# Which side chains suit the Arg45–His65 surface of this target?

What does the binder have to cover? The target is a dinitrogenase iron-molybdenum cofactor biosynthesis domain-containing protein from the TACK group of archaea. Its site begins at Arg45, at the end of a strand, and runs through a loop and short helical stretch containing Pro47, Ala50, Leu51, Leu52, Pro53 and Tyr54. It continues along a helix bearing Pro57, Ser58, Ser61, Trp62 and His65, with Trp87 close by. The surface is thus mostly apolar, with a positive charge at one end and a few polar groups along the helix.

Target sequence: MEKIAIPAKGPEGLDALTFGQPIYAPFFTIVTIEGGEVKEVEVIRNPASALLPYRGPSLASWLKHMGVSVVIAISFPEDVIYSLTSWGIKPVFIVGKRVRELLEAYLSALK

The binder is an 80-residue minibinder made mainly of helices. The model finds no trustworthy placement for the starting design, so its early contacts are unknown.

Starting binder sequence: QSPEEREARREERKLRRLLRKLKNNPGAFESPEVKRAFRRALKRIVKITKSDAFKDDKSLDQFVDWVFSPDGRQIFGQPQ

The two are predicted to dock like this:
Amino acid sequence: MEKIAIPAKGPEGLDALTFGQPIYAPFFTIVTIEGGEVKEVEVIRNPASALLPYRGPSLASWLKHMGVSVVIAISFPEDVIYSLTSWGIKPVFIVGKRVRELLEAYLSALK
Amino acid sequence: QSPEEREARREERKLRRLLRKLKNNPGAFESPEVKRAFRRALKRIVKITKSDAFKDDKSLDQFVDWVFSPDGRQIFGQPQ
């Protein structure tokens, strides 16, 4: 069972356009995978932008607390990679336009 | 500045005081009173400003739980 976060420009879940990098994304689409299948899709706003110092470490800490083990995005600044890895979260680079494309490419690569 | 905006600013100041308390007093992370005050202030701000930062009470509670968790303590507390 695996929980994946994908930065998104809007609240449309898998149909959302992905946001270029995680730290400033207004939304995350959170996907729960069980047995290679999508079990649940949840959309959350990124609270890091409003209240948090140290945005990279704060985002990583919060995603870990949410149970996220993987972040898929089209771009990761080096400090964001370091923060995610330090909190046990795997950053995965996949190019795409919509959240669904990133997720499907990731799942295909696992097979 | 409307009465609602003035109330929101009061709650924002309270939230900042609570964040300073967490940073300066490690025991505050384990205080149910501090956690309830933080949650209440945040919920009031969200309601007054009609903020969409949290989808529902569950997501707000998850954020508060994170702040007071060991993971949040590494961010909001004193370095150690």

All poses, contacts and binding effects described here are computed by models; none is an experimental finding.

## Helices 4 and 5 of the binder

What happens with phenylalanine in place of Trp66, on binder helix 4?

Prediction: this candidate ranks worse than the parent sequence, which stays as it is. The change keeps an aromatic ring but gives up size and the indole's polar N–H. Neither version has a reliable pose, so no contact explains the result.

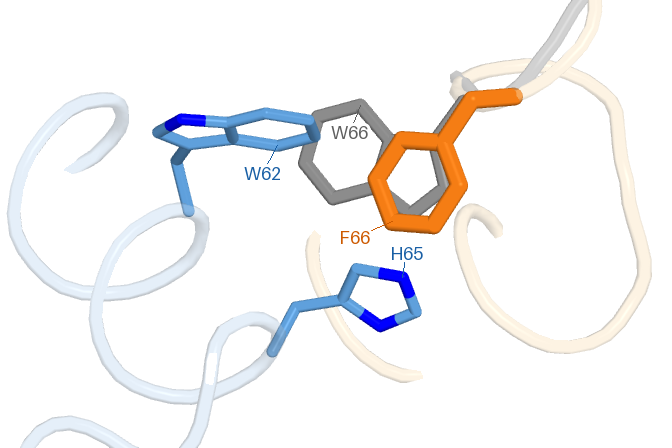
Close-up of phenylalanine in place of Trp66, with the old binder laid onto the new pose; old side chain gray, new one orange, target residues Trp62 and His65 blue. Here and below, any dashes link polar atoms that lie close in one sampled model; the discussion ignores those that don't recur across predictions.

What if aspartate takes the place of Gly72, near the start of helix 5?

Prediction: the change is expected to hurt, and the parent sequence is kept. It adds a negative charge and a side chain where there was none. Perhaps the backbone here benefits from glycine's flexibility, but with no dependable pose that remains a guess.

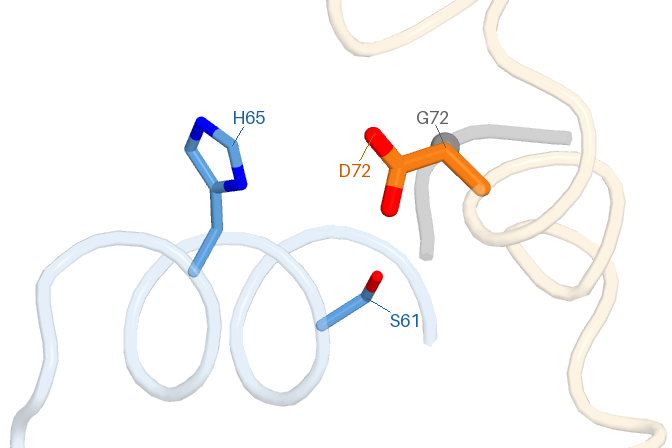
Close-up of aspartate in place of Gly72, with target residues Ser61 and His65.

How does arginine fare in place of Phe63, on helix 4?

Prediction: it comes out behind, so Phe63 remains. An apolar ring gives way to a long, positively charged chain. A likely reason is that arginine suits a largely apolar surface poorly, though the contacts cannot be read with confidence before or after.

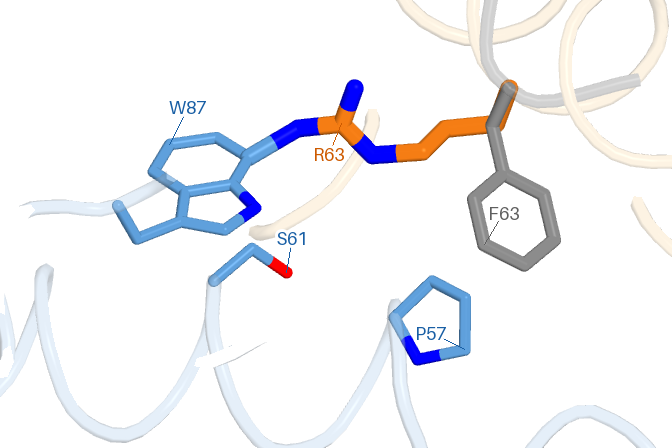
Close-up of arginine in place of Phe63, with the old binder laid onto the new pose and target residues Pro57, Ser61 and Trp87.

Can leucine stand in for two rings at once, replacing Phe63 on helix 4 and Phe76 on helix 5?

Prediction: the pair is level with the parent sequence, which is not replaced. Both changes keep an apolar side chain while removing aromaticity, which may be why little shifts. The poses are too uncertain to show whether one change offsets the other.

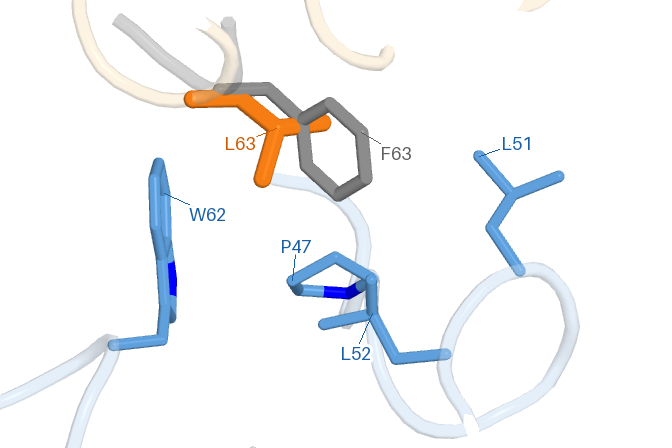
Close-up of leucine in place of Phe63, with target residues Pro47, Leu51, Leu52 and Trp62.

What does tyrosine do in place of Asp71, at the start of helix 5?

Prediction: this candidate is inferior by the score, and Asp71 stays. A small, negatively charged side chain becomes a large aromatic one. Losing the charge may matter, but no trusted contact is available to test the idea.

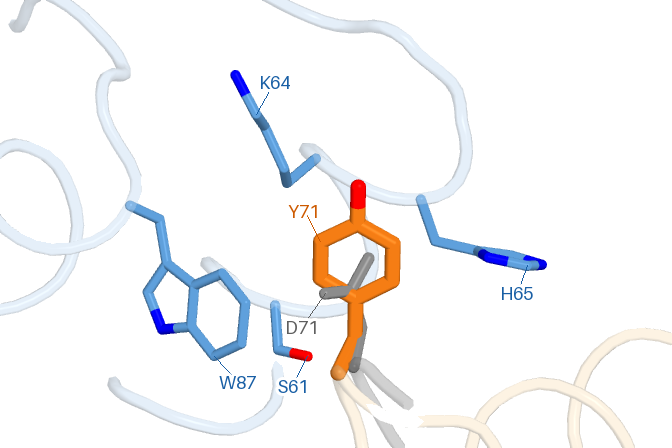
Close-up of tyrosine in place of Asp71, with target residues Ser61, Lys64, His65 and Trp87.

## The loop before helix 4, and its neighbours

What if two changes arrive together, leucine in place of Ala53 in the loop and glutamate in place of Ser59 on helix 4?

Prediction: the pair ranks better and becomes the new parent sequence. The model now settles on a pose in which binder Leu53 rests against target Leu51, while Glu59 just reaches target Arg45. Matching an apolar side chain to leucine and a negative charge to arginine plausibly helps, but the two contributions cannot be separated.

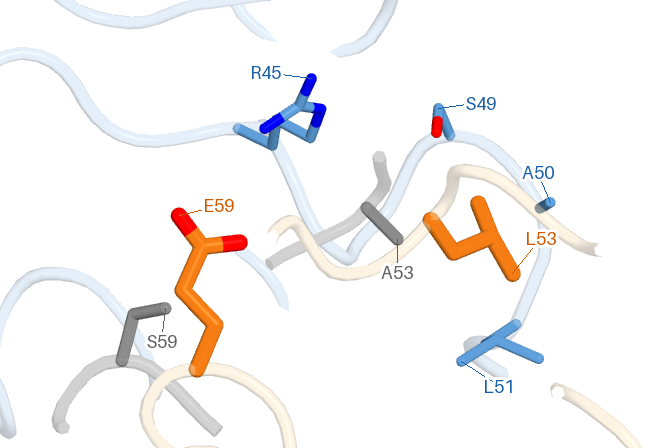
Close-up of leucine in place of Ala53 and glutamate in place of Ser59, with target residues Arg45, Ser49, Ala50 and Leu51.

Could the loop take a ring, with phenylalanine in place of Leu53, while valine replaces Asp71 on helix 5?

Prediction: the double change falls far behind, and the parent sequence holds. Before it, Leu53 touches target Leu51, and Asp71 lies against Trp87 while its backbone hydrogen-bonds to Ser61. Afterwards neither position has a reliable placement. Phenylalanine may be too large for the leucine's place, but the loss of aspartate's charge could equally be to blame.

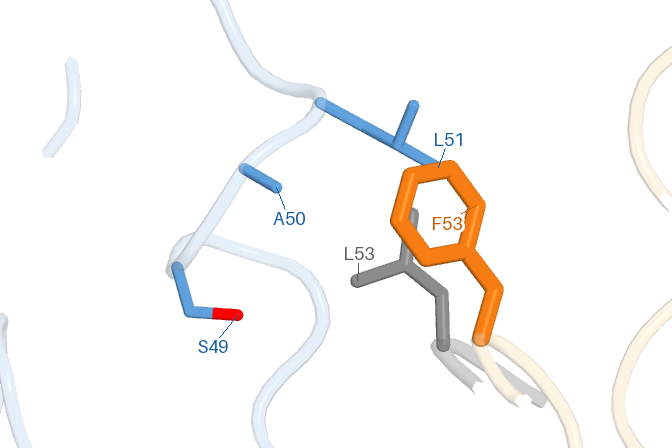
Close-up of phenylalanine in place of Leu53, laid onto the earlier design's pose, with target residues Ser49, Ala50 and Leu51.

What does trimming one carbon do, with valine in place of Ile75 on helix 5?

Prediction: the candidate comes out ahead, and Val75 is carried forward. Isoleucine lies against Pro57, Ser58 and Ser61; valine keeps the first two, leaves Ser61, and meets Tyr54 and Trp87. Nearby, Asp71 gains a hydrogen bond and packing with His65, and Phe76 reaches Leu52. The smaller side chain may let helix 5 sit more favorably.

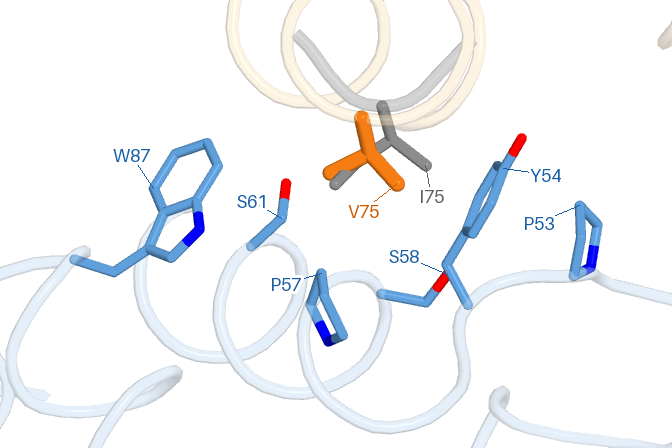
Close-up of valine in place of Ile75, with target residues Pro53, Tyr54, Pro57, Ser58, Ser61 and Trp87.

With a pose now in hand, how does phenylalanine in place of Trp66 look?

Prediction: the change ranks far worse, and Trp66 stays. In the parent sequence this tryptophan covers Leu52, Ser58, Ser61, Trp62 and His65 and hydrogen-bonds to Ser61. With phenylalanine, the confident placement disappears. The smaller ring has no polar group to replace that hydrogen bond, a reasonable though unproven explanation.

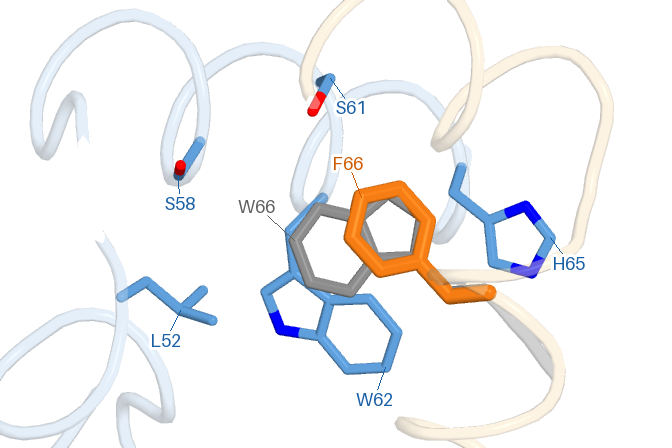
Close-up of phenylalanine in place of Trp66, with target residues Leu52, Ser58, Ser61, Trp62 and His65.

Would a second indole help beside the target's Trp87, with tryptophan in place of Gln74 on helix 5?

Prediction: it is expected to hurt badly, so Gln74 is retained. Glutamine already lies along Trp87, whereas the tryptophan version has no dependable pose. The much bulkier side chain may simply lack room.

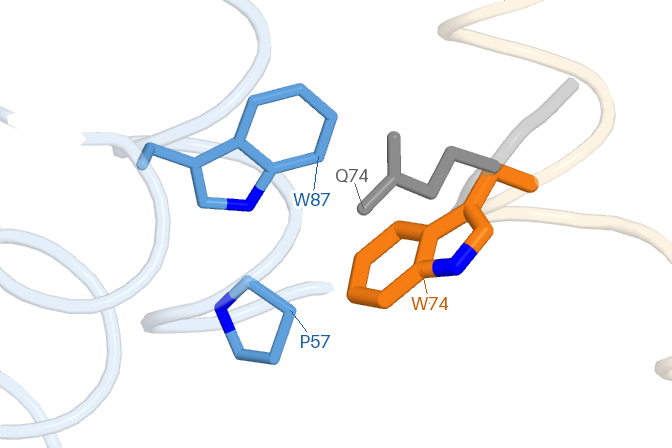
Close-up of tryptophan in place of Gln74, with target residues Pro57 and Trp87.

## Helix 3, helix 1 and the charged end

What follows from valine in place of Ala41 on helix 3, combined with tyrosine in place of Phe76 on helix 5?

Prediction: the pair is superior by the score, and both changes enter the parent sequence. Position 41 has no steady contact with the target in either version. Tyr76 keeps Phe76's packing on Leu52 and Pro53, adds Tyr54, and hydrogen-bonds to Ser58. Elsewhere, binder Leu42 reaches Leu51, Leu53 reaches Ala50 and Phe54 reaches Pro47, while Val75 leaves Ser58. Tyrosine's hydroxyl offers a plausible reason, but valine's share is unknown.

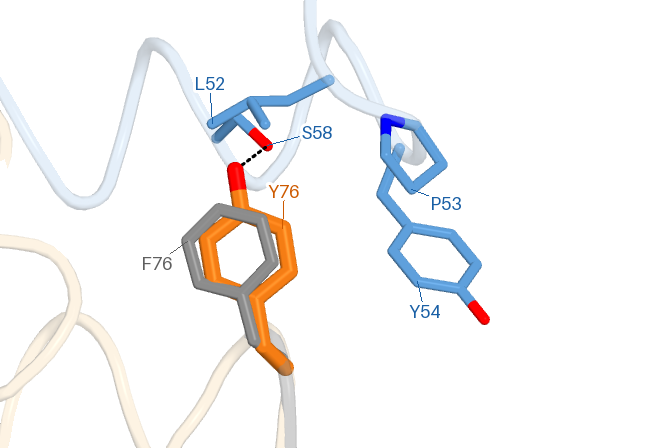
Close-up of tyrosine in place of Phe76, with target residues Leu52, Pro53, Tyr54 and Ser58.

What if both binder residues near target Arg45 change, with tyrosine in place of Lys55 and leucine in place of Glu59?

Prediction: this candidate ranks far worse, leaving the parent sequence alone. Lys55 had been lying against Arg45, with Glu59 only just within reach of it; neither replacement has a trusted placement. Removing glutamate's negative charge beside an arginine is a likely cost, though the tyrosine may contribute too.

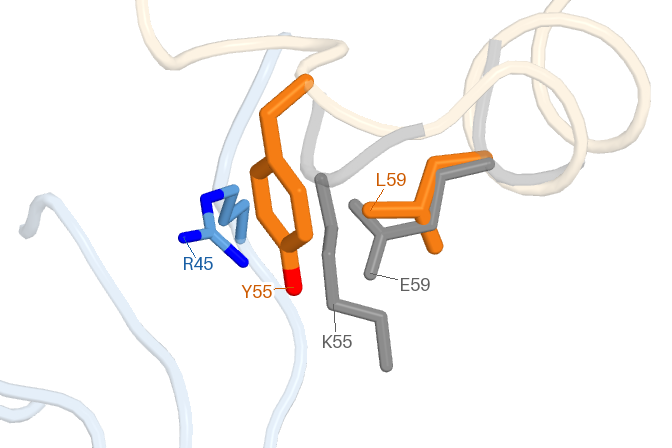
Close-up of tyrosine in place of Lys55 and leucine in place of Glu59, laid onto the earlier design's pose, with target residue Arg45.

How do two peripheral positions respond to glutamate in place of Lys23, on helix 1, and phenylalanine in place of Ser69, in the loop before helix 5?

Prediction: together they come out far behind, and neither is kept. The original side chains make only marginal contact, Lys23 with Tyr54 and Ser69 with His65, yet the new version loses its confident pose. One change reverses a charge and the other adds a large apolar ring; the lost contacts look too small to explain the drop.

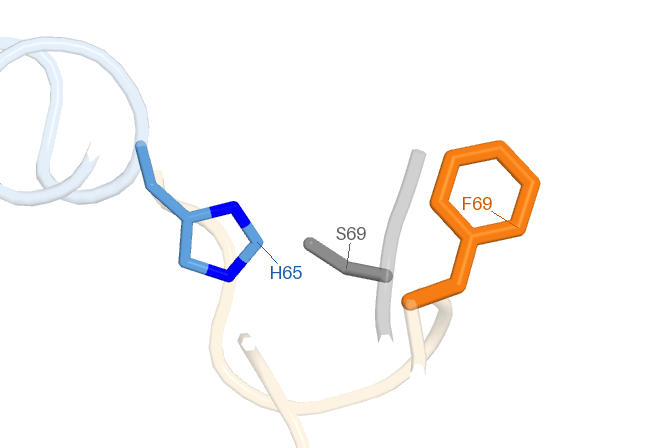
Close-up of phenylalanine in place of Ser69, laid onto the earlier design's pose, with target residue His65.

What does leucine in place of Glu59 do by itself?

Prediction: the single change is expected to hurt greatly, so Glu59 remains. Leu59 has no lasting contact with the target. Asp52 forms a salt bridge with Arg45 but gives up its backbone hydrogen bond to the same residue, while Leu42 leaves Leu51 and Leu53 leaves Ala50. Leucine cannot offer Arg45 a charge, and the new salt bridge evidently does not make up for the change.

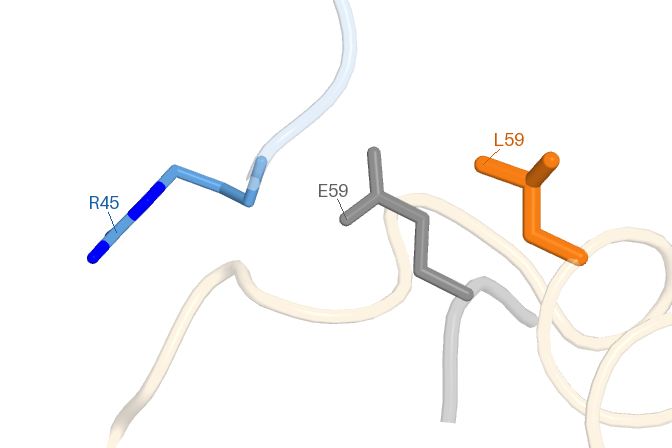
Close-up of leucine in place of Glu59, with target residue Arg45.

## The loop again, then helices 4 and 3

Is there room for an indole in the loop, with tryptophan in place of Leu53, when asparagine also replaces Gln74 on helix 5?

Prediction: the double change is far inferior by the score, and the parent sequence continues. Leu53 had been nestled among Pro47, Ala50 and Leu51, and Gln74 had lain against Trp87. Neither new residue is placed with confidence. Tryptophan's bulk is a plausible problem, but asparagine's shorter reach may also count.

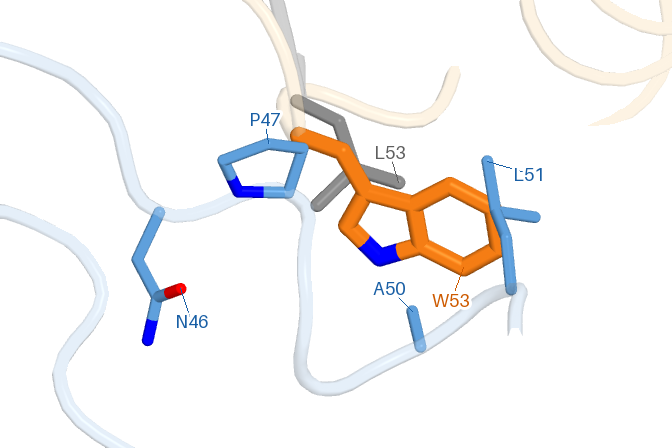
Close-up of tryptophan in place of Leu53, laid onto the earlier design's pose, with target residues Asn46, Pro47, Ala50 and Leu51.

What if the same loop position becomes charged, with glutamate in place of Leu53, as phenylalanine replaces Tyr76 on helix 5?

Prediction: the pair ranks far worse and is set aside. Glu53 exchanges the packing on Pro47, Ala50 and Leu51 for a hydrogen bond to Ser49. Phe76 retains its packing but not the hydrogen bond to Ser58. Val75 regains Ser58, while Phe54 leaves Pro47 and Lys55 leaves Arg45. A charged side chain probably suits this apolar patch poorly, though the effects of the two changes remain mixed.

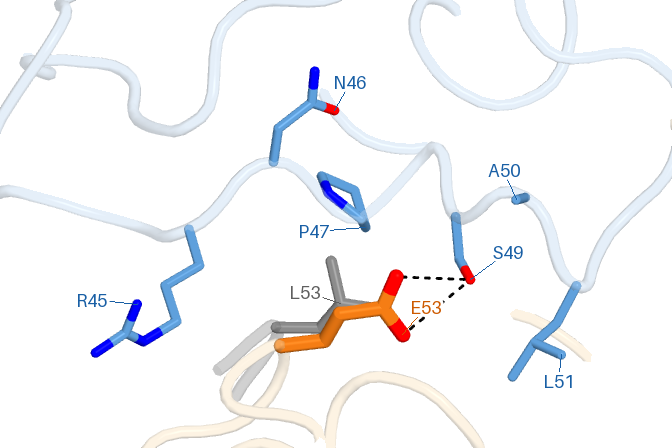
Close-up of glutamate in place of Leu53, with target residues Arg45, Asn46, Pro47, Ser49, Ala50 and Leu51.

In the current parent sequence, what does phenylalanine in place of Trp66 do?

Prediction: it makes next to no difference to the ranking, and Trp66 is retained. Phe66 still covers Ser61, Trp62 and His65, but loses Leu52, Ser58 and the hydrogen bond to Ser61. Leu42 also leaves Leu51, and Asp71 loses its backbone hydrogen bond to Ser61 and its packing on His65. The surviving aromatic contacts may cushion the change, yet the contacts alone would suggest a clearer loss.

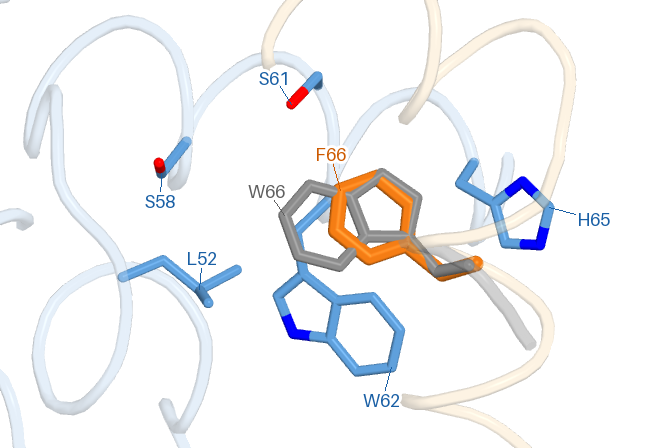
Close-up of phenylalanine in place of Trp66 in the later parent sequence, with target residues Leu52, Ser58, Ser61, Trp62 and His65.

Finally, what does isoleucine do in place of Leu42 on helix 3?

Prediction: this candidate ranks far better and becomes the parent sequence. Both side chains lie against target Leu51, so the direct contact hardly differs. Around it, Leu15 gains Leu52, Asp52 gains a salt bridge with Arg45, and Phe63 gains Leu51. The two residues are equal in size but branch differently, which may help the neighbours settle; the contacts do not prove it.

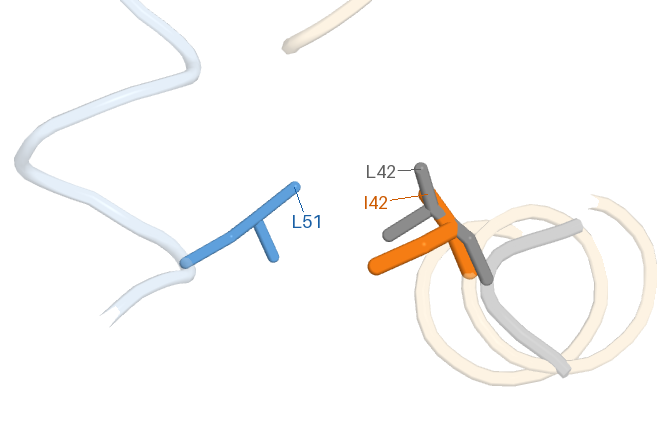
Close-up of isoleucine in place of Leu42, with target residue Leu51.

This last candidate is the overall best, ranking far ahead of the starting design in the prediction, with a confident modelled interface. It carries Val41, Ile42, Leu53, Glu59, Val75 and Tyr76.

Final binder sequence: QSPEEREARREERKLRRLLRKLKNNPGAFESPEVKRAFRRVIKRIVKITKSDLFKDDKELDQFVDWVFSPDGRQVYGQPQ

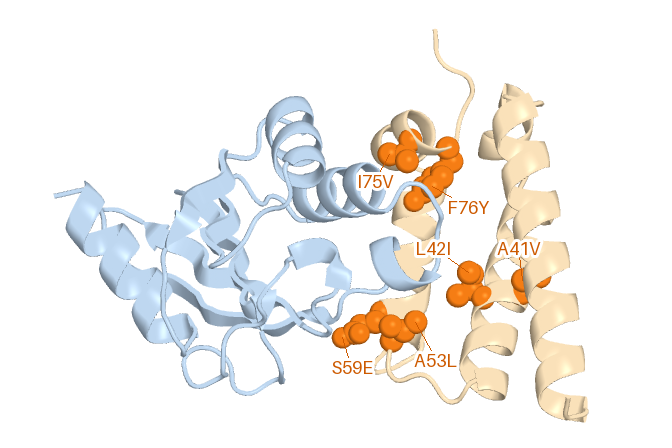
The whole final complex, with the target pale blue, the binder pale orange, and side chains that differ from the start shown as orange spheres.

## What this surface asks of a binder

Which positions carry the modelled interface? Around target Leu51, the predictions favor compact apolar side chains. Ile42 is the clearest case, since it was tested alone against leucine. Leu53 fits the same pattern: phenylalanine, tryptophan and glutamate there all fall far behind, though each came with a second change. Phe63 adds an apolar ring; arginine there ranks worse, while leucine, tested alongside another change, makes little difference.

What does Arg45 want? Negative charge, it seems. Glu59 and Asp52 both form salt bridges with it in the final model, and replacing Glu59 alone with leucine is predicted to be very costly.

What suits the helix from Pro57 to His65, and Trp87 beside it? Val75 is favored over isoleucine, and Gln74 over a much larger tryptophan. Tyr76 combines packing with a hydrogen bond to Ser58, but its benefit was never isolated. Asp71 contacts Ser61, His65 and Trp87, and tyrosine there ranks worse. Trp66 makes the broadest contact, yet phenylalanine ranges from far worse to about equal depending on the parent sequence, so tryptophan is a preference rather than a firm requirement.

What should be avoided? The predictions speak against bulk at position 74, against losing the negative charge at 59, and against aspartate in place of Gly72. They also advise caution with large or charged side chains at 53, and with changing Lys23 and Ser69 together, where the cause of the loss remains unresolved.